# Side-chain swaps in a nanobody against an Arthrobacter acetyltransferase

The target, a GCN5-related N-acetyl-transferase from Arthrobacter (possibly one domain of it): MHVIHNNFGASQFDAYIDGAVAGSLHYQMQGDQLWLLHTAVDETQRGQGLGTGLIRKALADAHRRRLEVLPFCHEVRKHIFAHPVYFNLVPAADRESFRKPVEGQLPVWPSDQRELAEAGPR

The starting nanobody: QVQLQESGGGLVQAGGSLRLSCKASGIIFSSYYMTWYRQAPGKERELVALISPEGYTYTVDSVKGRFTISRDNVQNTVYLEMNNLKPEDTAVYYCNARDFATKANYWGQGTQVTVSS

In silico complex, binder last:
Amino acid sequence: MHVIHNNFGASQFDAYIDGAVAGSLHYQMQGDQLWLLHTAVDETQRGQGLGTGLIRKALADAHRRRLEVLPFCHEVRKHIFAHPVYFNLVPAADRESFRKPVEGQLPVWPSDQRELAEAGPR
Amino acid sequence: QVQLQESGGGLVQAGGSLRLSCKASGIIFSSYYMTWYRQAPGKERELVALISPEGYTYTVDSVKGRFTISRDNVQNTVYLEMNNLKPEDTAVYYCNARDFATKANYWGQGTQVTVSS
Repeated sequence: MHVIHNNFGASQFDAYIDGAVAGSLHYQMQGDQLWLLHTAVDETQRGQGLGTGLIRKALADAHRRRLEVLPFCHEVRKHIFAHPVYFNLVPAADRESFRKPVEGQLPVWPSDQRELAEAGPR
Repeated sequence: QVQLQESGGGLVQAGGSLRLSCKASGIIFSSYYMTWYRQAPGKERELVALISPEGYTYTVDSVKGRFTISRDNVQNTVYLEMNNLKPEDTAVYYCNARDFATKANYWGQGTQVTVSS
């Protein structure tokens, strides 16, 4: 069982297992935007749903607080693109920029294509 | 030893252009978020533009369309192309490098940009 809290002073969401931080989602506030920058999960705690839980908590909080989300973190982009209900959190002007692949990555949101996380086709 | 060295600042007339560079050494540059900040006299330091390790960028509204951040992971350098400069862009510009996995956070010494009327 894990609990997720927004550690406002450190600008990160923390996931706890047995009272210890087992994962974090780093963010930065810029005006009314929540910039989701990096997800880290303790390797010994993988498979516990911590990363997904952190991302869901952050997106739910942004929605309730009427914040826009900039998904710089790859895992956050993957989650948002797999769950289109979150598209409206990303500012319309920035959706195409975060949709486009960056060098060494495959596209994440084709309308009828599977999401891929690998660099380059084969 | 980690070093971030800004260059490319100077005096320019309004409407002109400058390109700032920040060369990094002593870090695994490709894993860092790179950010330009600026500080005008008597004002708080403010974010100008950010580029992720993967190359995703953001530019604040006051400079959007005029400033472009980019990075060269071979030369370990982040750039800020500044076009259509205005007197309110006058500030010391600082380069920042952050790696959230290691919690590293480094700052350059800054380069002055002065835009005259």

The site spanned target strands carrying His26, Gln33, Trp35, Leu37 and His38, a loop with Phe72, and helices with Arg77 and Phe98. The nanobody met it with Tyr33 in CDR1, framework Leu47, Leu50, Glu54, Tyr56 and Tyr58 in CDR2, and Phe100 in CDR3.

All structures were predicted, and every binding outcome was computed from them rather than measured. Numbering is sequential along each chain, not an antibody scheme. Swaps always refer to the binder, and each variant was made from and compared with the best design so far.

## Tyrosine 33 to phenylalanine, tyrosine 56 to aspartate, tyrosine 58 to glycine

Computed binding went up, and all three swaps were carried forward. Phe33 still packed on target Leu37 but lost the tyrosine's backbone hydrogen bond and Phe72 contact. Asp56 stayed against target Phe72 and Phe98 and formed salt bridges with Arg77 and Lys100, while binder Glu54 lost its own to Arg77. Gly58 gave up the tyrosine's hydrogen bond to target Gln33 and its packing on Trp35 and Leu70.

The pose shifted: binder Leu47 reached target Gln28 and Gln30, and binder Tyr37 hydrogen-bonded to Gln28. Removing bulk may have let the framework settle closer, though no swap was tested alone.

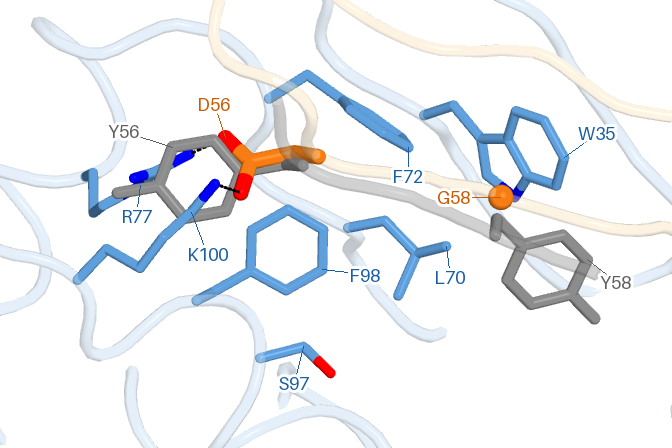
Tyrosine 56 to aspartate and tyrosine 58 to glycine near Trp35, Phe72 and Arg77, with old side chains gray, new ones orange and target residues blue. Dashes in these pictures mark polar contacts in a single prediction; the discussion ignores those that don't recur across predictions.

## Glycine 55 to glutamate, aspartate 56 to tryptophan, threonine 59 to methionine

Predicted binding was weaker. Trp56 lay against target Phe72, Arg77, Ser97 and Phe98, but the salt bridges disappeared, as did binder Tyr37's hydrogen bond. Glu55 found no lasting partner, and Met59 only grazed target Trp35.

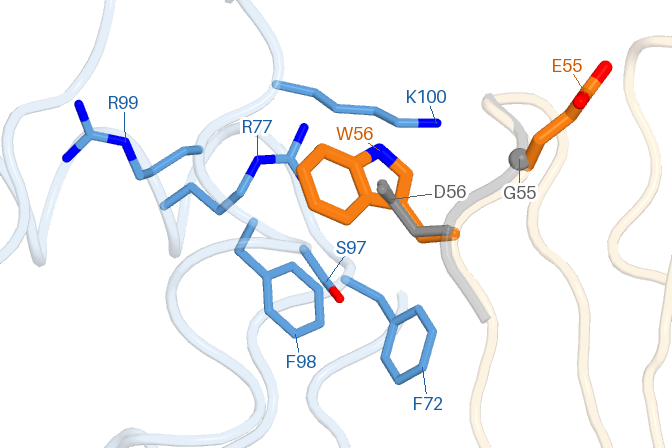
Aspartate 56 to tryptophan and glycine 55 to glutamate near target Phe72, Arg77 and Phe98.

## Glutamate 54 to aspartate, aspartate 56 to phenylalanine, glycine 58 to tyrosine

The modelled interface deteriorated sharply. Asp54 paired with target Arg77, Phe56 traded salt bridges for packing, and Tyr58 covered target Trp35, Leu70 and Phe72. However, binder Tyr37 and Leu47 lost their contacts with the target's Gln28 and Gln30, suggesting that the added rings held the framework away.

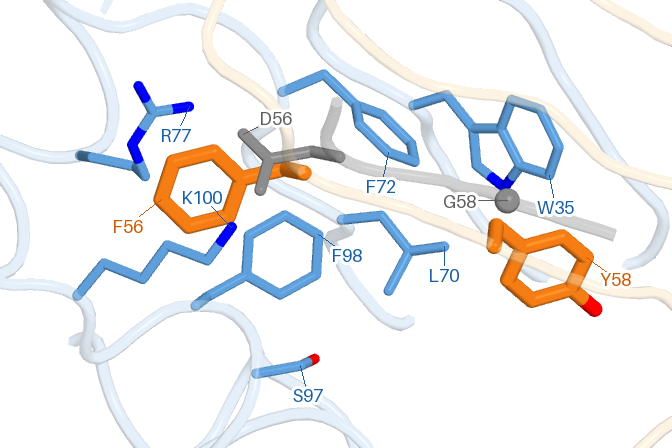
Aspartate 56 to phenylalanine and glycine 58 to tyrosine near target Trp35, Phe72 and Phe98.

## Threonine 57 to isoleucine, phenylalanine 100 to valine, alanine 101 to serine

This variant was expected to be a much weaker binder. Val100 still touched target His26 and His38 but no longer Leu37, which binder Leu50 also left. Ile57 and Ser101 remained peripheral. Valine was probably too short to replace the ring, and a new salt bridge from binder Lys64 to target Asp94 did not compensate.

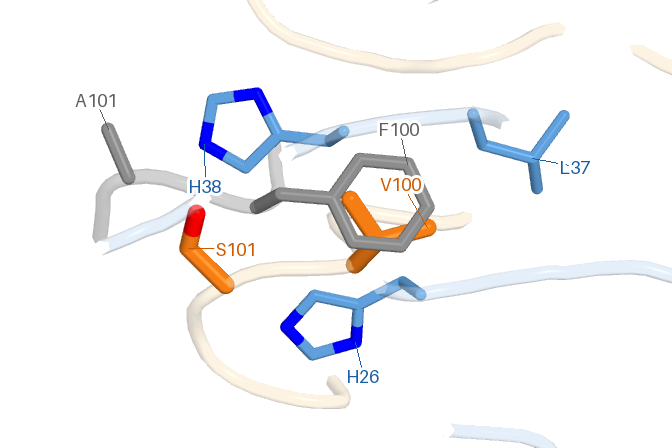
Phenylalanine 100 to valine and alanine 101 to serine beside target His26, Leu37 and His38.

## Aspartate 56 to phenylalanine, glycine 58 to tyrosine

Computed binding fell steeply. Tyr58 regained its hydrogen bond to target Gln33, and binder Glu54 bridged to Arg77, yet the framework contacts with Gln28 and Gln30 vanished again. These two swaps were therefore enough for a large predicted loss without aspartate at 54.

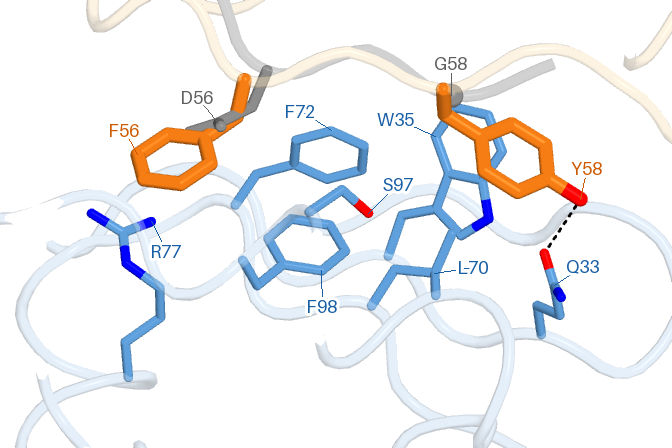
Aspartate 56 to phenylalanine and glycine 58 to tyrosine near target Gln33, Trp35 and Arg77.

## Threonine 59 to valine, phenylalanine 100 to leucine

Together these were predicted to destabilize the complex severely. Leu100 kept target Leu37 and His38 but lost His26, and binder Tyr37's hydrogen bond broke. Val59 only brushed target Trp35, as threonine had. A flat ring may span the two histidines better than a branched chain.

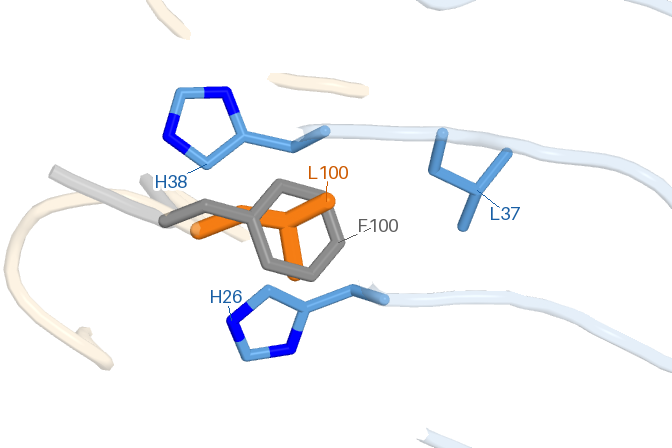
Phenylalanine 100 to leucine beside target His26, Leu37 and His38.

## Glycine 58 to aspartate, threonine 59 to isoleucine

Predicted binding was far weaker, and no reliable pose emerged. Both positions had skimmed target Trp35. Aspartate may have put an unpaired charge against that hydrophobic surface.

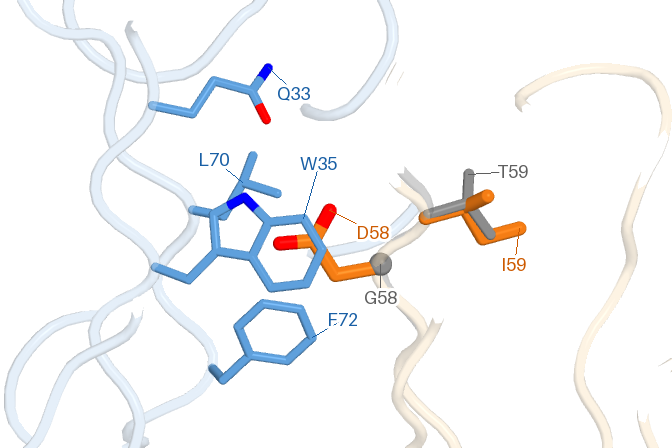
Glycine 58 to aspartate and threonine 59 to isoleucine, laid onto the earlier pose near target Trp35 and Phe72.

## Glycine 58 to threonine, alanine 101 to glutamine

The modelled interface deteriorated. Thr58 packed on target Trp35, Leu70 and Phe72, while Gln101 hardly met His38. Binder Tyr37 lost its hydrogen bond and Leu50 left target Leu37, so even a small side chain at 58 may have disturbed the fit nearby.

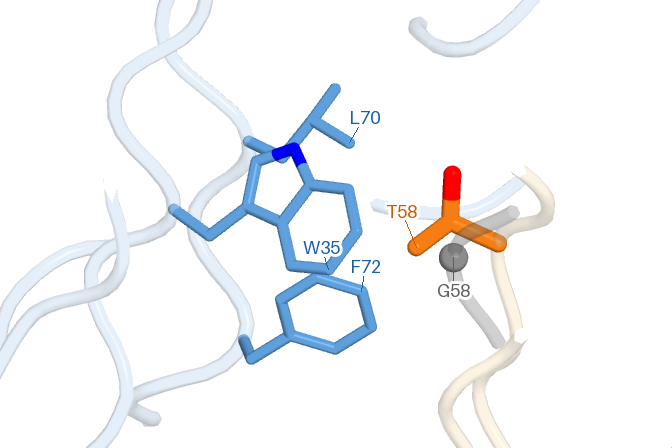
Glycine 58 to threonine against target Trp35, Leu70 and Phe72.

## Threonine 59 to valine, arginine 98 to phenylalanine, alanine 101 to leucine

Computed binding went down. Leu101 packed on target His38 more than alanine had, binder Phe98 lost the arginine's faint touch on target His26, and Val59 changed little. These contacts did not explain the decline.

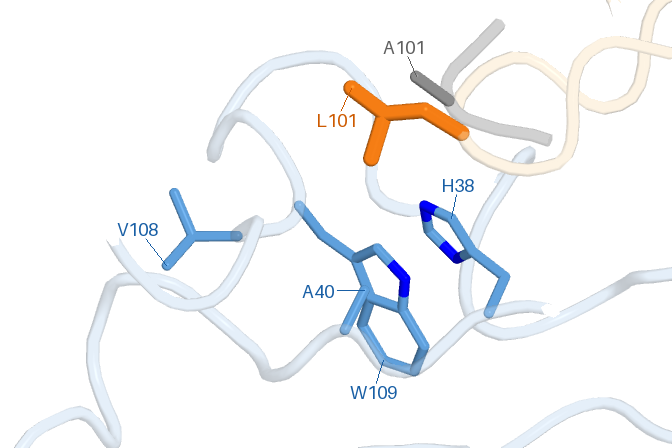
Alanine 101 to leucine near target His38 and Trp109, with the old binder laid onto the new pose.

## Glycine 55 to lysine, threonine 57 to leucine, alanine 101 to isoleucine

A weaker binder was expected from this variant. Ile101 rested on target His38, Leu57 grazed Phe72 and Phe98, and Lys55 made no stable contact. Extra packing at 101 again came without a net gain, for no evident reason.

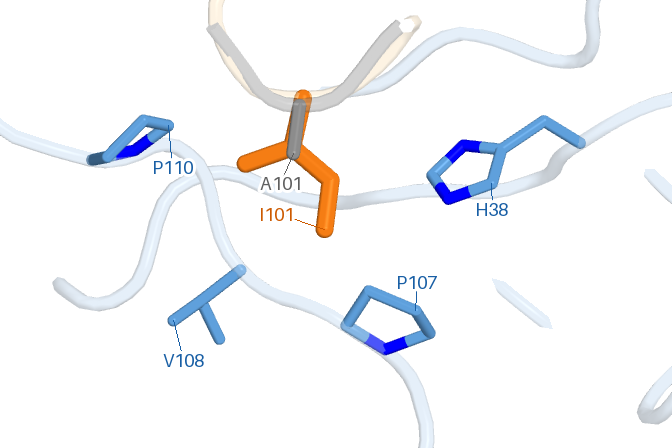
Alanine 101 to isoleucine near target His38 and Val108, with the old binder laid onto the new pose.

## Aspartate 56 to glutamate, threonine 59 to methionine, phenylalanine 100 to asparagine

Computed binding dropped heavily, leaving no trustworthy pose. Glutamate preserved the charge at 56, so the likelier cause was small, polar asparagine replacing the ring on target His26, Leu37 and His38.

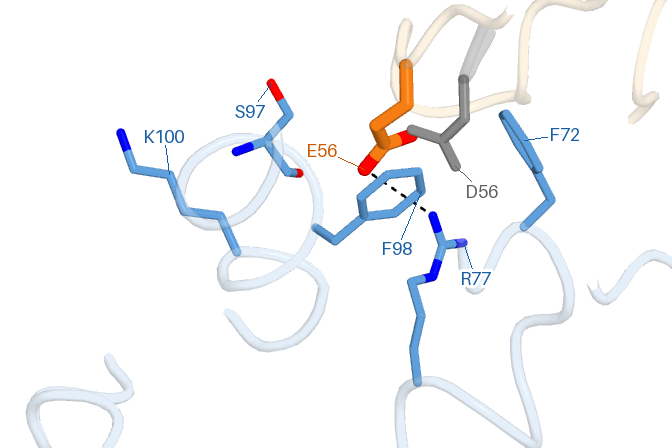
Aspartate 56 to glutamate near target Phe72, Arg77 and Lys100.

## Leucine 50 to methionine, glycine 55 to aspartate

The pair was predicted to destabilize the complex greatly. Met50 kept target Leu37 but exchanged Phe72 for Trp35, and binder Asp56 came off target Phe98. Asp55 had no steady partner, although binder Lys64 bridged to target Asp94. Leucine's compact branch may hold CDR2 against Phe72 better than flexible methionine.

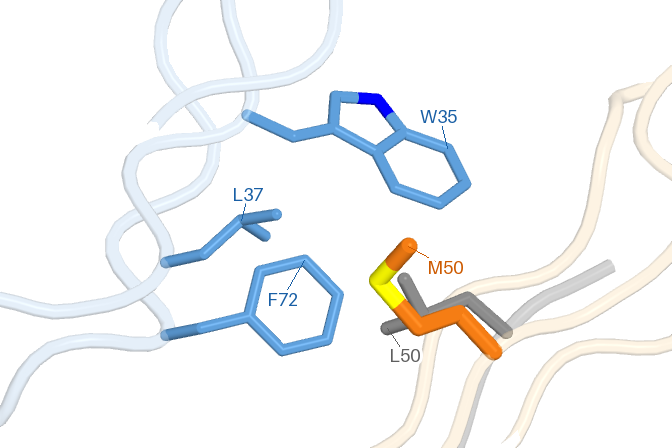
Leucine 50 to methionine among target Trp35, Leu37 and Phe72.

## Leucine 50 to tyrosine, aspartate 56 to valine, phenylalanine 100 to methionine

Predicted binding was much weaker, with no dependable pose. The swaps altered the packing on target Leu37 and Phe72, removed the charge facing Arg77 and took the ring from His26 and His38. Their effects could not be separated.

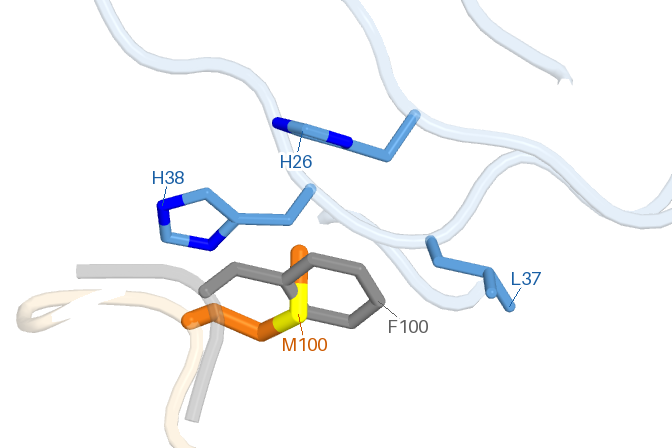
Phenylalanine 100 to methionine, laid onto the earlier pose by target His26, Leu37 and His38.

## Phenylalanine 33 to methionine, glutamate 54 to leucine, phenylalanine 100 to arginine

The modelled interface deteriorated badly, and the binder could not be placed with confidence. Both rings on target Leu37 were gone, one replaced by a positive charge that probably suited this hydrophobic spot poorly. Glu54 had previously made a backbone hydrogen bond with target Lys100.

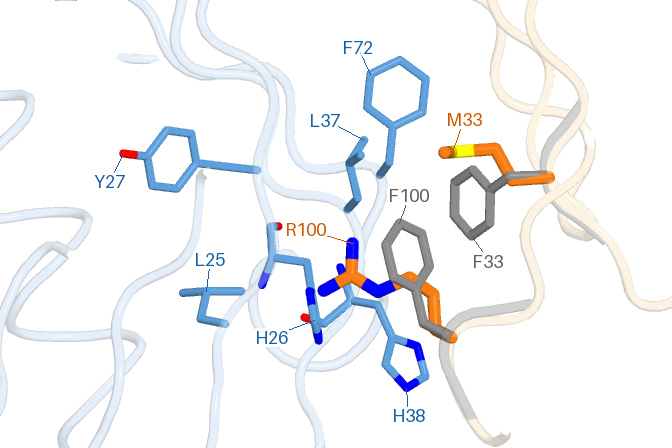
Phenylalanine 100 to arginine and phenylalanine 33 to methionine, laid onto the earlier pose near target His26, Leu37 and Phe72.

## Leucine 50 to tryptophan, aspartate 56 to alanine

This variant was expected to bind far more weakly, and its pose was uncertain. Tryptophan may have overfilled the space by target Leu37 and Phe72, while alanine offered neither charge nor much surface to Arg77 and Phe98.

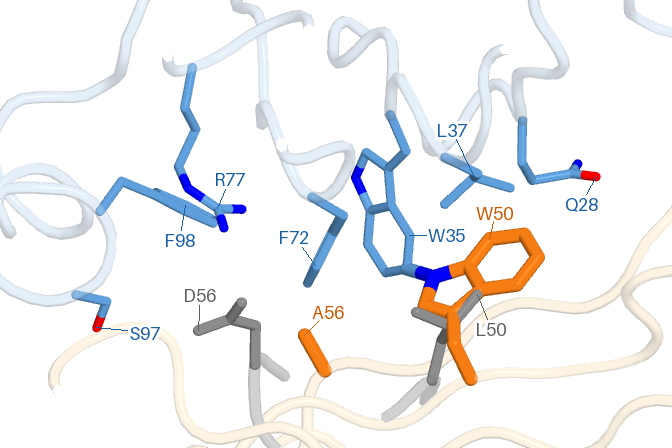
Leucine 50 to tryptophan and aspartate 56 to alanine near target Leu37, Phe72 and Arg77.

## Serine 52 to aspartate, phenylalanine 100 to leucine

Computed binding went far down, without a convincing pose. Ser52 had lain at the edge of target Phe72, an unpromising place for a charge. Leucine at 100 had already accompanied one large predicted loss.

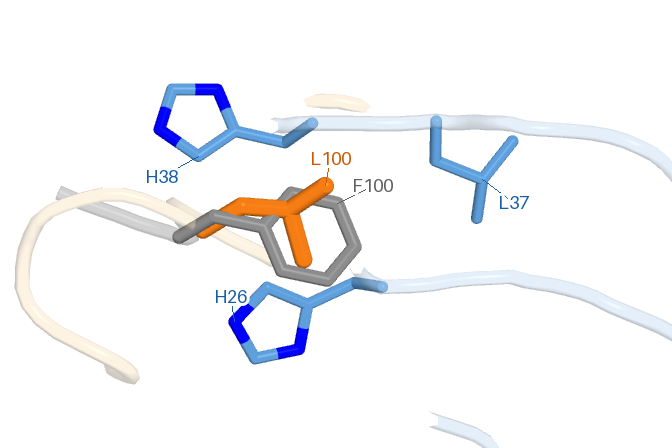
Phenylalanine 100 to leucine, laid onto the earlier pose by target His26, Leu37 and His38.

## Leucine 50 to tryptophan, phenylalanine 100 to tyrosine

Predicted binding weakened greatly, and no pose was well supported. Tyrosine retained a ring for the target's histidines, but it came with the bulky Trp50, so tolerance for its hydroxyl remained unknown.

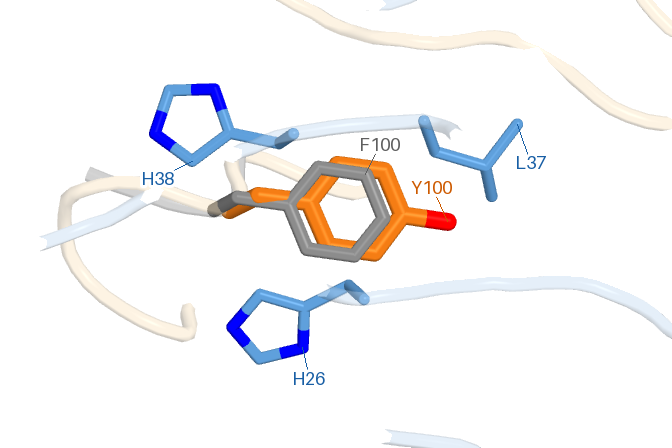
Phenylalanine 100 to tyrosine, laid onto the earlier pose by target His26, Leu37 and His38.

## Glycine 55 to glutamine, aspartate 56 to leucine

The modelled interface improved, and this became the best design so far. Leu56 packed on target Phe72, Arg77 and Phe98, while binder Glu54 took over the salt bridge to Arg77. Gln55 made no lasting contact, and binder Tyr37's hydrogen bond proved dispensable. Leucine plausibly suited the two phenylalanines without an aromatic ring's bulk, though it was not tested apart from Gln55.

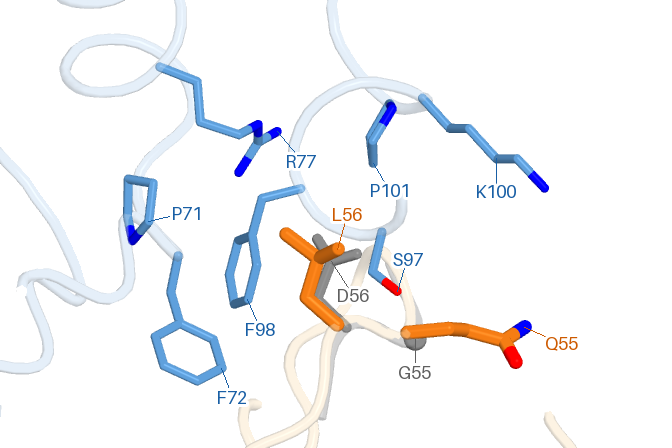
Aspartate 56 to leucine and glycine 55 to glutamine near target Phe72, Arg77 and Phe98.

## Phenylalanine 33 to serine, leucine 56 to isoleucine, phenylalanine 100 to proline

Computed binding fell a long way, and the binder adopted a different pose. Ser33 moved from target Leu37 and Phe72 to Trp35, Ile56 moved to Gln28, and Pro100 only skimmed Gln30 and Gly31. Losing both rings probably unseated the binder, so this said little about isoleucine itself.

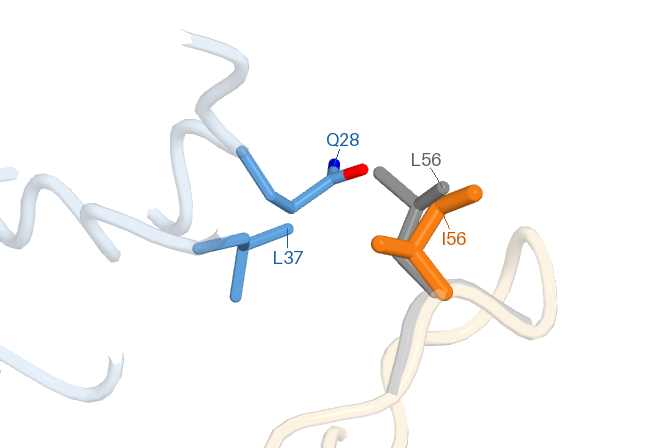
Leucine 56 to isoleucine near target Gln28 and Leu37, with the old binder laid onto the new pose.

## The final design

The best design overall carried Phe33, Gln55, Leu56 and Gly58. Its interface was confidently modelled, and its predicted binding was far stronger than that of the start.

Final sequence: QVQLQESGGGLVQAGGSLRLSCKASGIIFSSYFMTWYRQAPGKERELVALISPEQLTGTVDSVKGRFTISRDNVQNTVYLEMNNLKPEDTAVYYCNARDFATKANYWGQGTQVTVSS

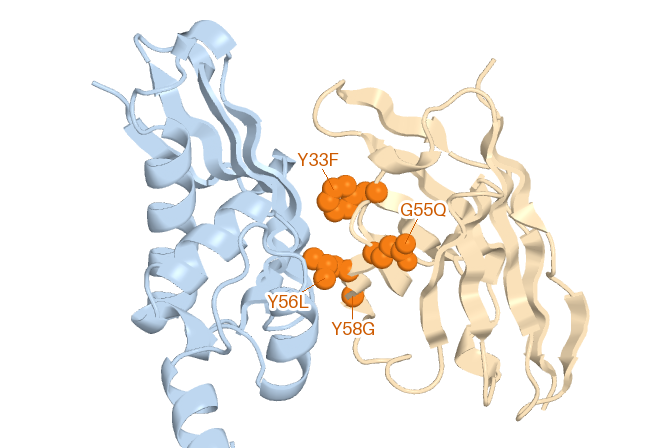
The final complex, with the target pale blue, the binder pale orange and side chains that differ from the start as orange spheres.

## What the target wants from a binder

The predictions favored a hydrophobic core around target Leu37 and Phe72, supplied by binder Phe33 and Leu50, with Phe100 spanning target His26, Leu37 and His38. Every variant replacing Leu50 or Phe100 was predicted to be much weaker, although each carried other swaps.

At the target's Phe72, Arg77 and Phe98 patch, they favored leucine at 56 with an acid nearby, Glu54, to pair with Arg77. Glycine at 58 appeared to leave room for the framework, where binder Leu47 packed on target Gln28, Gln30 and Trp35, and Val60 on Gln30.

The models argued against large rings at 50 and 56, side chains at 58, and small or charged residues at 100. Swaps at the peripheral positions 57, 59 and 101 never accompanied a predicted gain, and more local packing did not reliably make a better modelled complex.